Designing a minibinder against a Brucella ArsR/SmtB transcription factor

The target is an ArsR/SmtB family transcription factor from Brucella pituitosa, possibly a single domain of it.

Target sequence: MARSDLPSGKSLETKSFLTKQQAHSIAEFLRILSNANRLKMICALMHREMCKEELAKTVGLSQSAVFQHLIVLIAGRLLHRRKISATTYYQLCPQAVADIQTVQKLLEQARAINLFSPR

The site is mostly helical and combines nonpolar surface with several charged side chains. A 64-residue minibinder meets it through its second and third helices and the loop between them.

Starting binder: NRRRELAERARALIRELARRTNGRFREDFDEFYDLVFGDDDDFDLSEETVLEAIAVFYRANYGQ

Modelled complex:
Amino acid sequence: MARSDLPSGKSLETKSFLTKQQAHSIAEFLRILSNANRLKMICALMHREMCKEELAKTVGLSQSAVFQHLIVLIAGRLLHRRKISATTYYQLCPQAVADIQTVQKLLEQARAINLFSPR
Amino acid sequence: NRRRELAERARALIRELARRTNGRFREDFDEFYDLVFGDDDDFDLSEETVLEAIAVFYRANYGQ
């Protein structure tokens, strides 16, 4: 059995508090967030739900560009749609909020950049 | 041209994922597409967005 079970050594013990499912979820989450504009949109949505127009104004994109990013986020199960009257609002799913909070904790432990920095 | 190439890549990706999932991916992705775009077609998606959404949807529903 030996040390083949520990490929990188003991410095990873603090990460042993992440379950395999949490690590998988965070990896997929980070892959989806590998776009600066989607990061900005996620940061805005951490504050409240928003429609396409509000997101576009907040992140400095056209509504068409925002919509294309929204489709990717919805495909990844990060957002939920809610239609109120004639307007569609987008809200972070509870799992996405949990994943963002987990990433924030990891970054704080590494004393790294705050992903939720405002504009 | 690049647009035609991206469209061909998207079709090939959907075929491969459908093959890997014994047809289930096509059904699940069509359902997702109808839910999001059912009676709302305000915007056309770029081919690059389509490719990314396909990959992301697959990983979210079938990925390990």

All structures and changes in binding described here are computed predictions, unconfirmed by measurement. Each candidate carries binder mutations made on the best design so far and is compared with that design.

Candidate 1. L35K with V56I is predicted to impair binding. Leu35 makes a backbone hydrogen bond to the target's Arg81, and Val56 rests against the target's Ile32 and Ala75. The variant has no reliable placement, so its contacts are unknown. Lysine near arginine could be repelled, and isoleucine could crowd a snug spot.

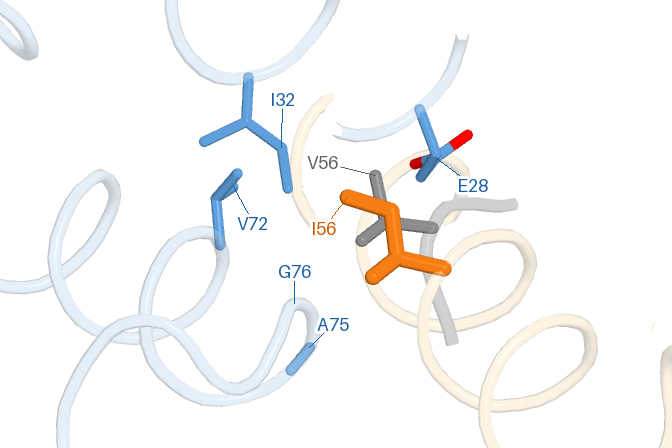
V56I near the target's Ile32 and Ala75, with the old side chain gray, the new one orange and target residues blue. Each close-up shows one of several predicted models, with close polar atoms joined by dashes; only those that persist from model to model count as bonds in the text.

Candidate 2. With E52D and A60V, the binder is less likely to bind, by the model. Glu52 forms a salt bridge with the target's Arg38 and touches its Val72, while Ala60 lies against its Gly76 and Arg77. The new arrangement is uncertain, but aspartate may fall short of Arg38, and branched valine may fit poorly.

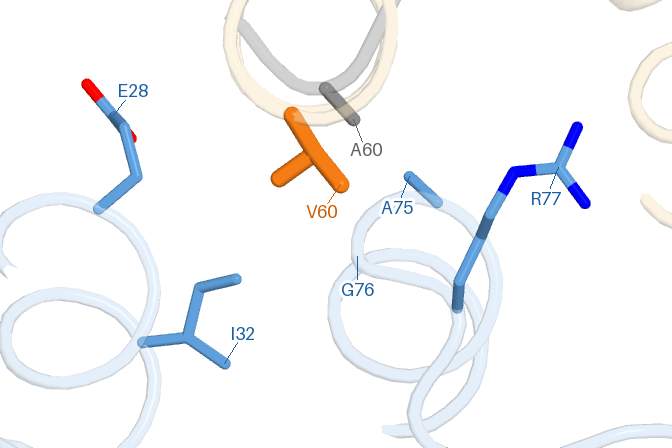
A60V beside the target's Gly76 and Arg77.

Candidate 3. L45S and E52Y together are predicted to impair binding. Leu45, in the loop, covers the target's Phe67, Gln68 and Ile71. No dependable complex emerges. Serine presumably gives up that nonpolar cover, and tyrosine lacks the charge to pair with the target's Arg38.

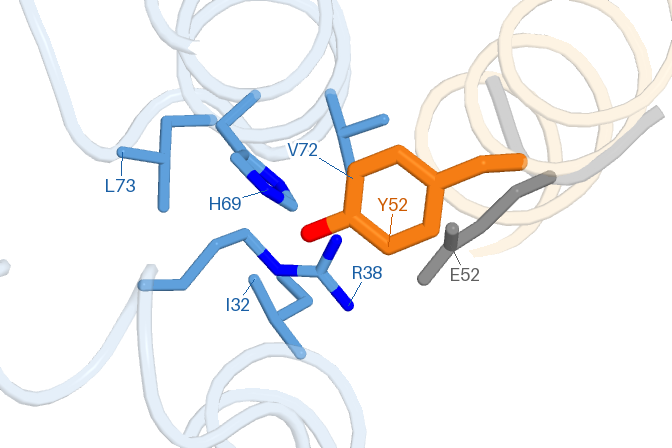
E52Y overlaid on the earlier design's pose, near the target's Arg38 and Val72.

Candidate 4. F32D plus A53S leaves the design much less likely to bind, by the model. Phe32 leans on the target's Ile74 and Ala75, and Ala53 just grazes its Ile71 and Ala75. The variant's position is unresolved, though placing charged and polar groups against this nonpolar patch is probably costly.

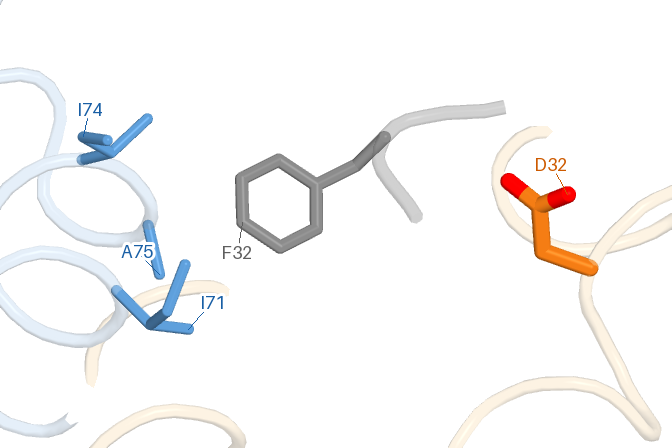
F32D overlaid on the earlier design's pose, by the target's Ile71, Ile74 and Ala75.

Candidate 5. V36A with A53R is predicted to impair binding greatly. Val36 hydrogen-bonds to the target's Arg81 through its backbone, which alanine could also do, so that contact explains little. With no trustworthy structure, one inference is that arginine is too long and charged for Ala53's place near the target's Ile71.

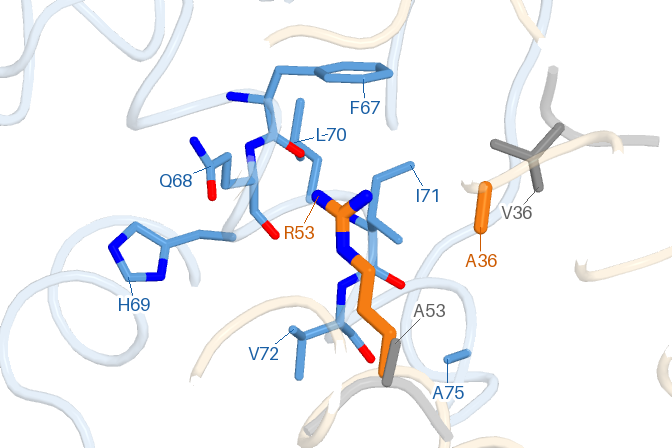
V36A and A53R overlaid on the earlier design's pose, near the target's Phe67, Ile71 and Ala75.

Candidate 6. Combining F43D and V56Y makes the binder far less likely to bind, by the model. Phe43 spreads across the target's Lys52, Gln63, Ser64 and Phe67. The variant cannot be placed with confidence. Aspartate cannot offer the ring's broad surface, and tyrosine may overfill valine's space.

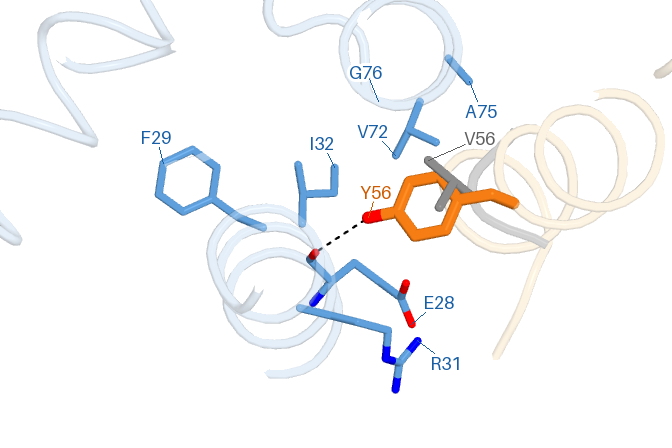
V56Y among the target's Arg31, Ile32 and Ala75.

Candidate 7. The pair T49E and V56A is predicted to impair binding. Thr49 both touches and hydrogen-bonds to the target's Gln68. The new contacts are undetermined, but longer glutamate may miss that geometry, and alanine may leave a gap beside the target's Ile32.

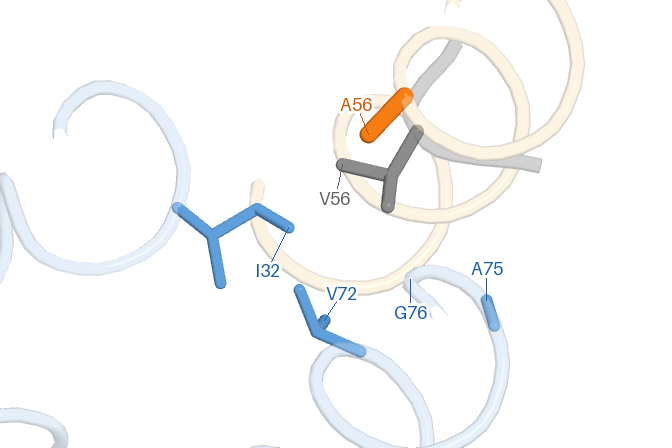
V56A overlaid on the earlier design's pose, facing the target's Ile32 and Ala75.

Candidate 8. F32L with V56N is much less likely to bind, by the model, and finds no convincing position. Leucine keeps Phe32's nonpolar character but loses its flat ring beside the target's Ile74. Asparagine brings a polar amide to Val56's nonpolar neighborhood. Either could be responsible.

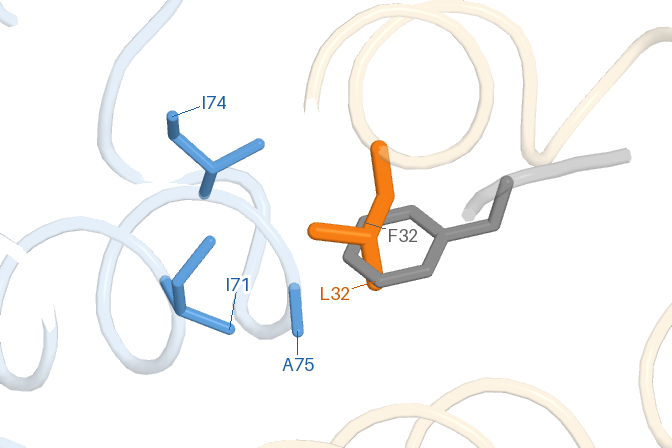
F32L next to the target's Ile71, Ile74 and Ala75.

Candidate 9. A53L and N61F are predicted to impair binding severely. Asn61 hydrogen-bonds to the target's Arg77, which a phenylalanine side chain cannot do in the same way. The complex is again uncertain. Every Ala53 replacement so far accompanies a large predicted loss, suggesting little room there, although each comes with another mutation.

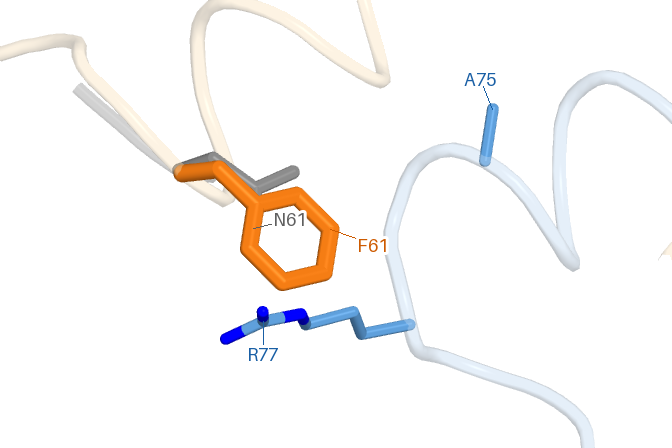
N61F overlaid on the earlier design's pose, near the target's Ala75 and Arg77.

Candidate 10. Carrying F32V and R59L, the design is less likely to bind, by the model. Arg59 forms a salt bridge with the target's Glu28 but also sits near its like-charged Arg31. Leucine removes both attraction and repulsion, while valine probably covers less of the target's Ile74 and Ala75 than Phe32 does. No firm structure separates these effects.

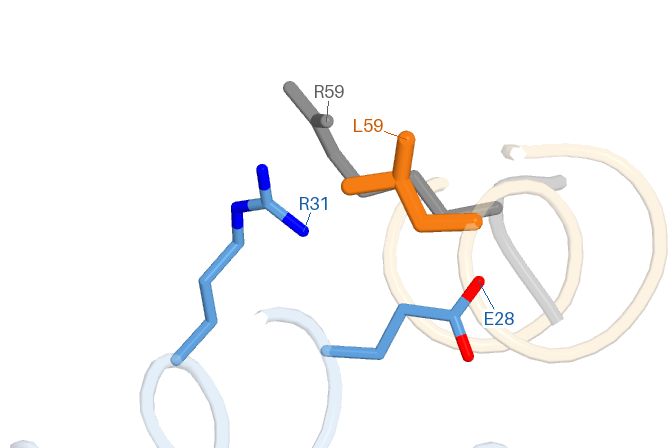
R59L near the target's Glu28 and Arg31.

Candidate 11. F32W with E52L is predicted to impair binding greatly, and the variant's placement is unclear. Tryptophan may be too large for Phe32's spot on the target's Ile74 and Ala75. Leucine could still touch the target's Val72 but cannot replace Glu52's salt bridge to Arg38.

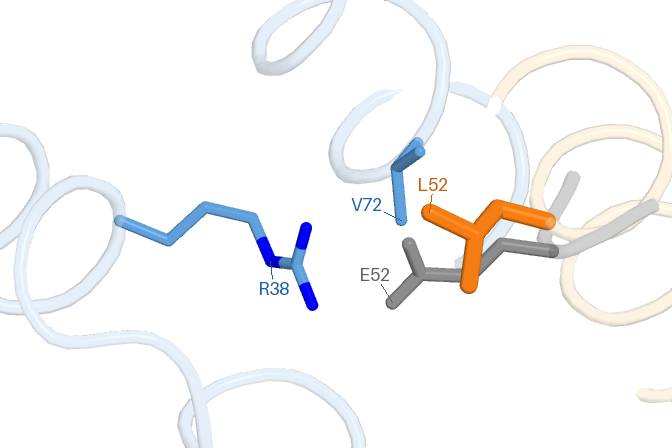
E52L overlaid on the earlier design's pose, by the target's Arg38 and Val72.

Candidate 12. N22G with L35Y is predicted to improve binding greatly. Tyr35 keeps the backbone hydrogen bond to the target's Arg81 and now also lies against that residue, plausibly because aromatic rings pair well with arginine. Phe32 additionally reaches the target's Ile71, while hydrogen bonds from Val36 to Arg81 and from Ser46's side chain to the target's Gln68 disappear. Binder position 22 has no lasting target contact before or after, though glycine might ease its loop's turn. Both mutations carry forward, with the credit undivided.

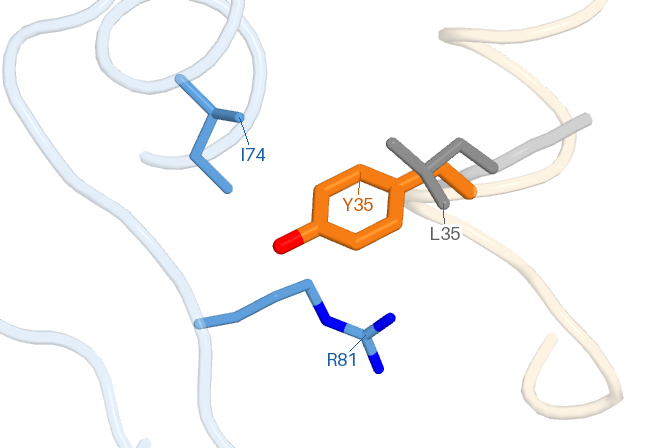
L35Y beside the target's Ile74 and Arg81.

Candidate 13. Y35P and V36Y make the binder far less likely to bind, by the model. Proline loses the backbone hydrogen bond, only brushes the target's Arg81 and probably strains the helix. Tyr36 keeps the contacts Val36 now makes with the target's Phe67, Ile71 and Ile74 and adds Arg81, yet the pair still fares poorly. Arg59 also loses its close fit against the target's Glu28.

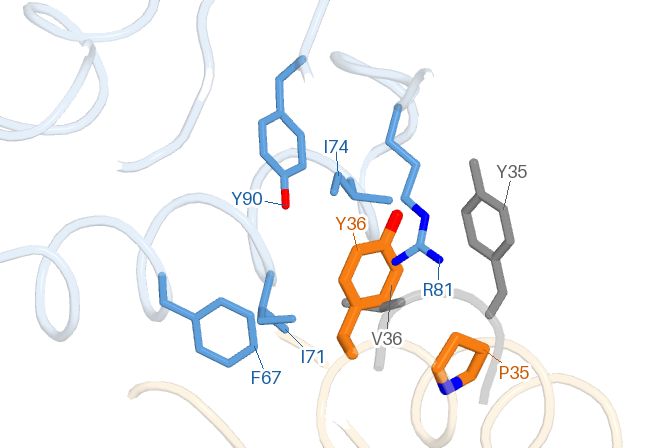
V36Y and Y35P near the target's Phe67, Ile71, Ile74 and Arg81.

Candidate 14. D41E with N61H is predicted to improve binding. His61 retains the hydrogen bond to the target's Arg77 and also rests against it, suggesting that a ring with polar atoms suits this spot. Binder position 41 makes no persistent target contact with either side chain. Elsewhere, Asp39 gains salt bridges to the target's Arg81 and Lys83, and Ala60 gains a backbone hydrogen bond to Arg77. Neither mutation is tested alone, and both join the best design so far.

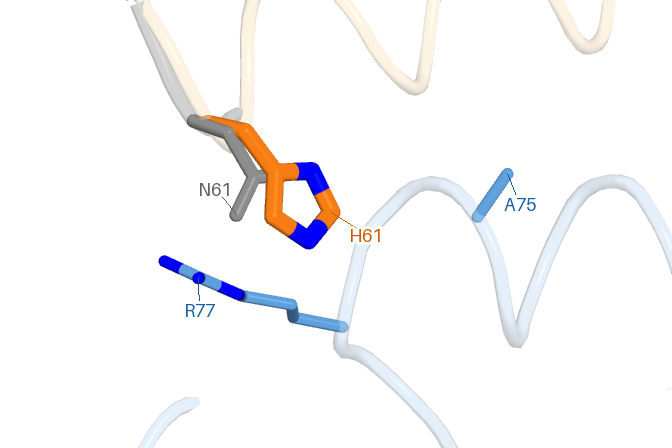
N61H beside the target's Ala75 and Arg77.

Candidate 15. With F43E and A60R, the design is less likely to bind, by the model. Glu43 forms a salt bridge with the target's Lys52 and still touches Ser64 and Phe67, but leaves Gln63. Arg60 hydrogen-bonds to the target's Ser25 and Gly76 backbone, touches Glu28 and pairs with Asp99, but loses Ala60's backbone bond to Arg77. Asp39's bridge to the target's Arg81 also goes. The new polar contacts apparently do not repay these losses.

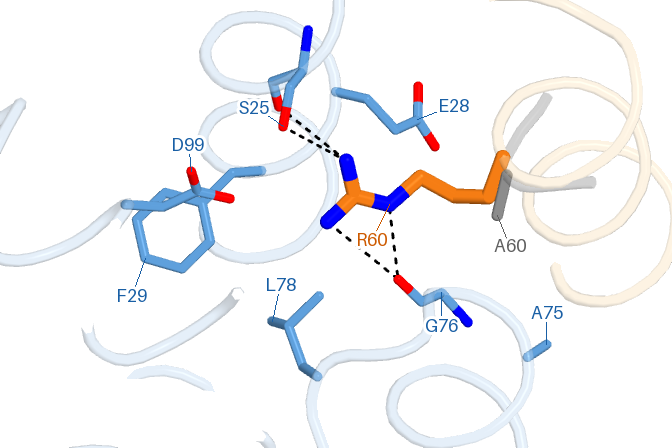
A60R among the target's Ser25, Glu28, Gly76 and Asp99.

Candidate 16. V36I plus V56T is predicted to impair binding severely. Ile36 keeps contact with the target's Ile71 but loses Phe67, and Phe37 loses Phe67 too. Thr56 still meets the target's Ile32 and Ala75 and adds a hydrogen bond to Arg31. Tyr35 trades its backbone bond to the target's Arg81 for contacts with Phe67 and Tyr90, while Glu31 replaces Asp39 as Arg81's salt-bridge partner. These small mutations seem to shift the binder's second helix unfavorably.

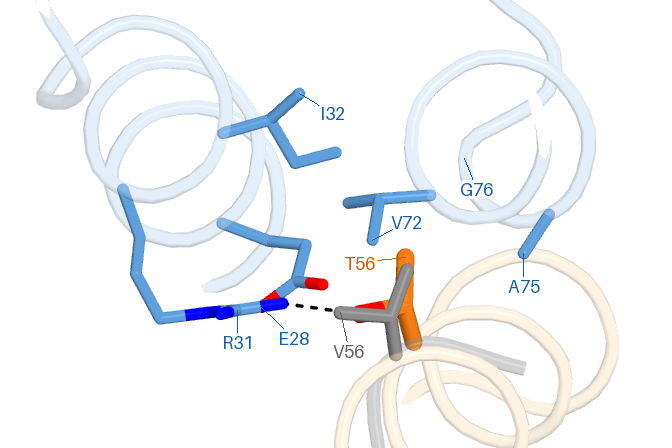
V56T near the target's Arg31, Ile32 and Ala75.

The best design overall is candidate 14, which carries N22G, L35Y, D41E and N61H. It has a confidently modelled interface and is much more likely to bind than the start, by the model.

Final binder: NRRRELAERARALIRELARRTGGRFREDFDEFYDYVFGDDEDFDLSEETVLEAIAVFYRAHYGQ

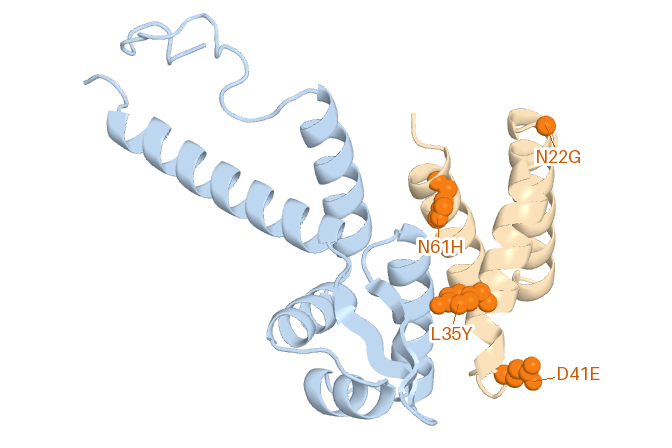
The final complex, with the target pale blue, the binder pale orange and side chains that differ from the start as orange spheres.

The predictions favor close nonpolar cover of the target's Ile32, Phe67, Ile71, Ile74 and Ala75. The binder supplies it with phenylalanines at 32, 37 and 43, leucine at 45 and valines at 36 and 56, keeping small alanines at 53 and 60. They also favor hydrogen-bonding rings against the target's arginines, with Tyr35 at Arg81 and His61 at Arg77.

Around this core, the binder's Asp39 pairs with the target's Arg81 and Lys83, Asp40 with Lys52, Glu52 with Arg38 and Arg59 with Glu28. The binder's Thr49 and loop backbone hydrogen-bond to the target's Gln68.

The predictions disfavor resizing or adding polarity to the core side chains, proline at binder position 35, and shortening or neutralizing the binder's Glu52. Because all mutations come in pairs, these single-position preferences remain inferences.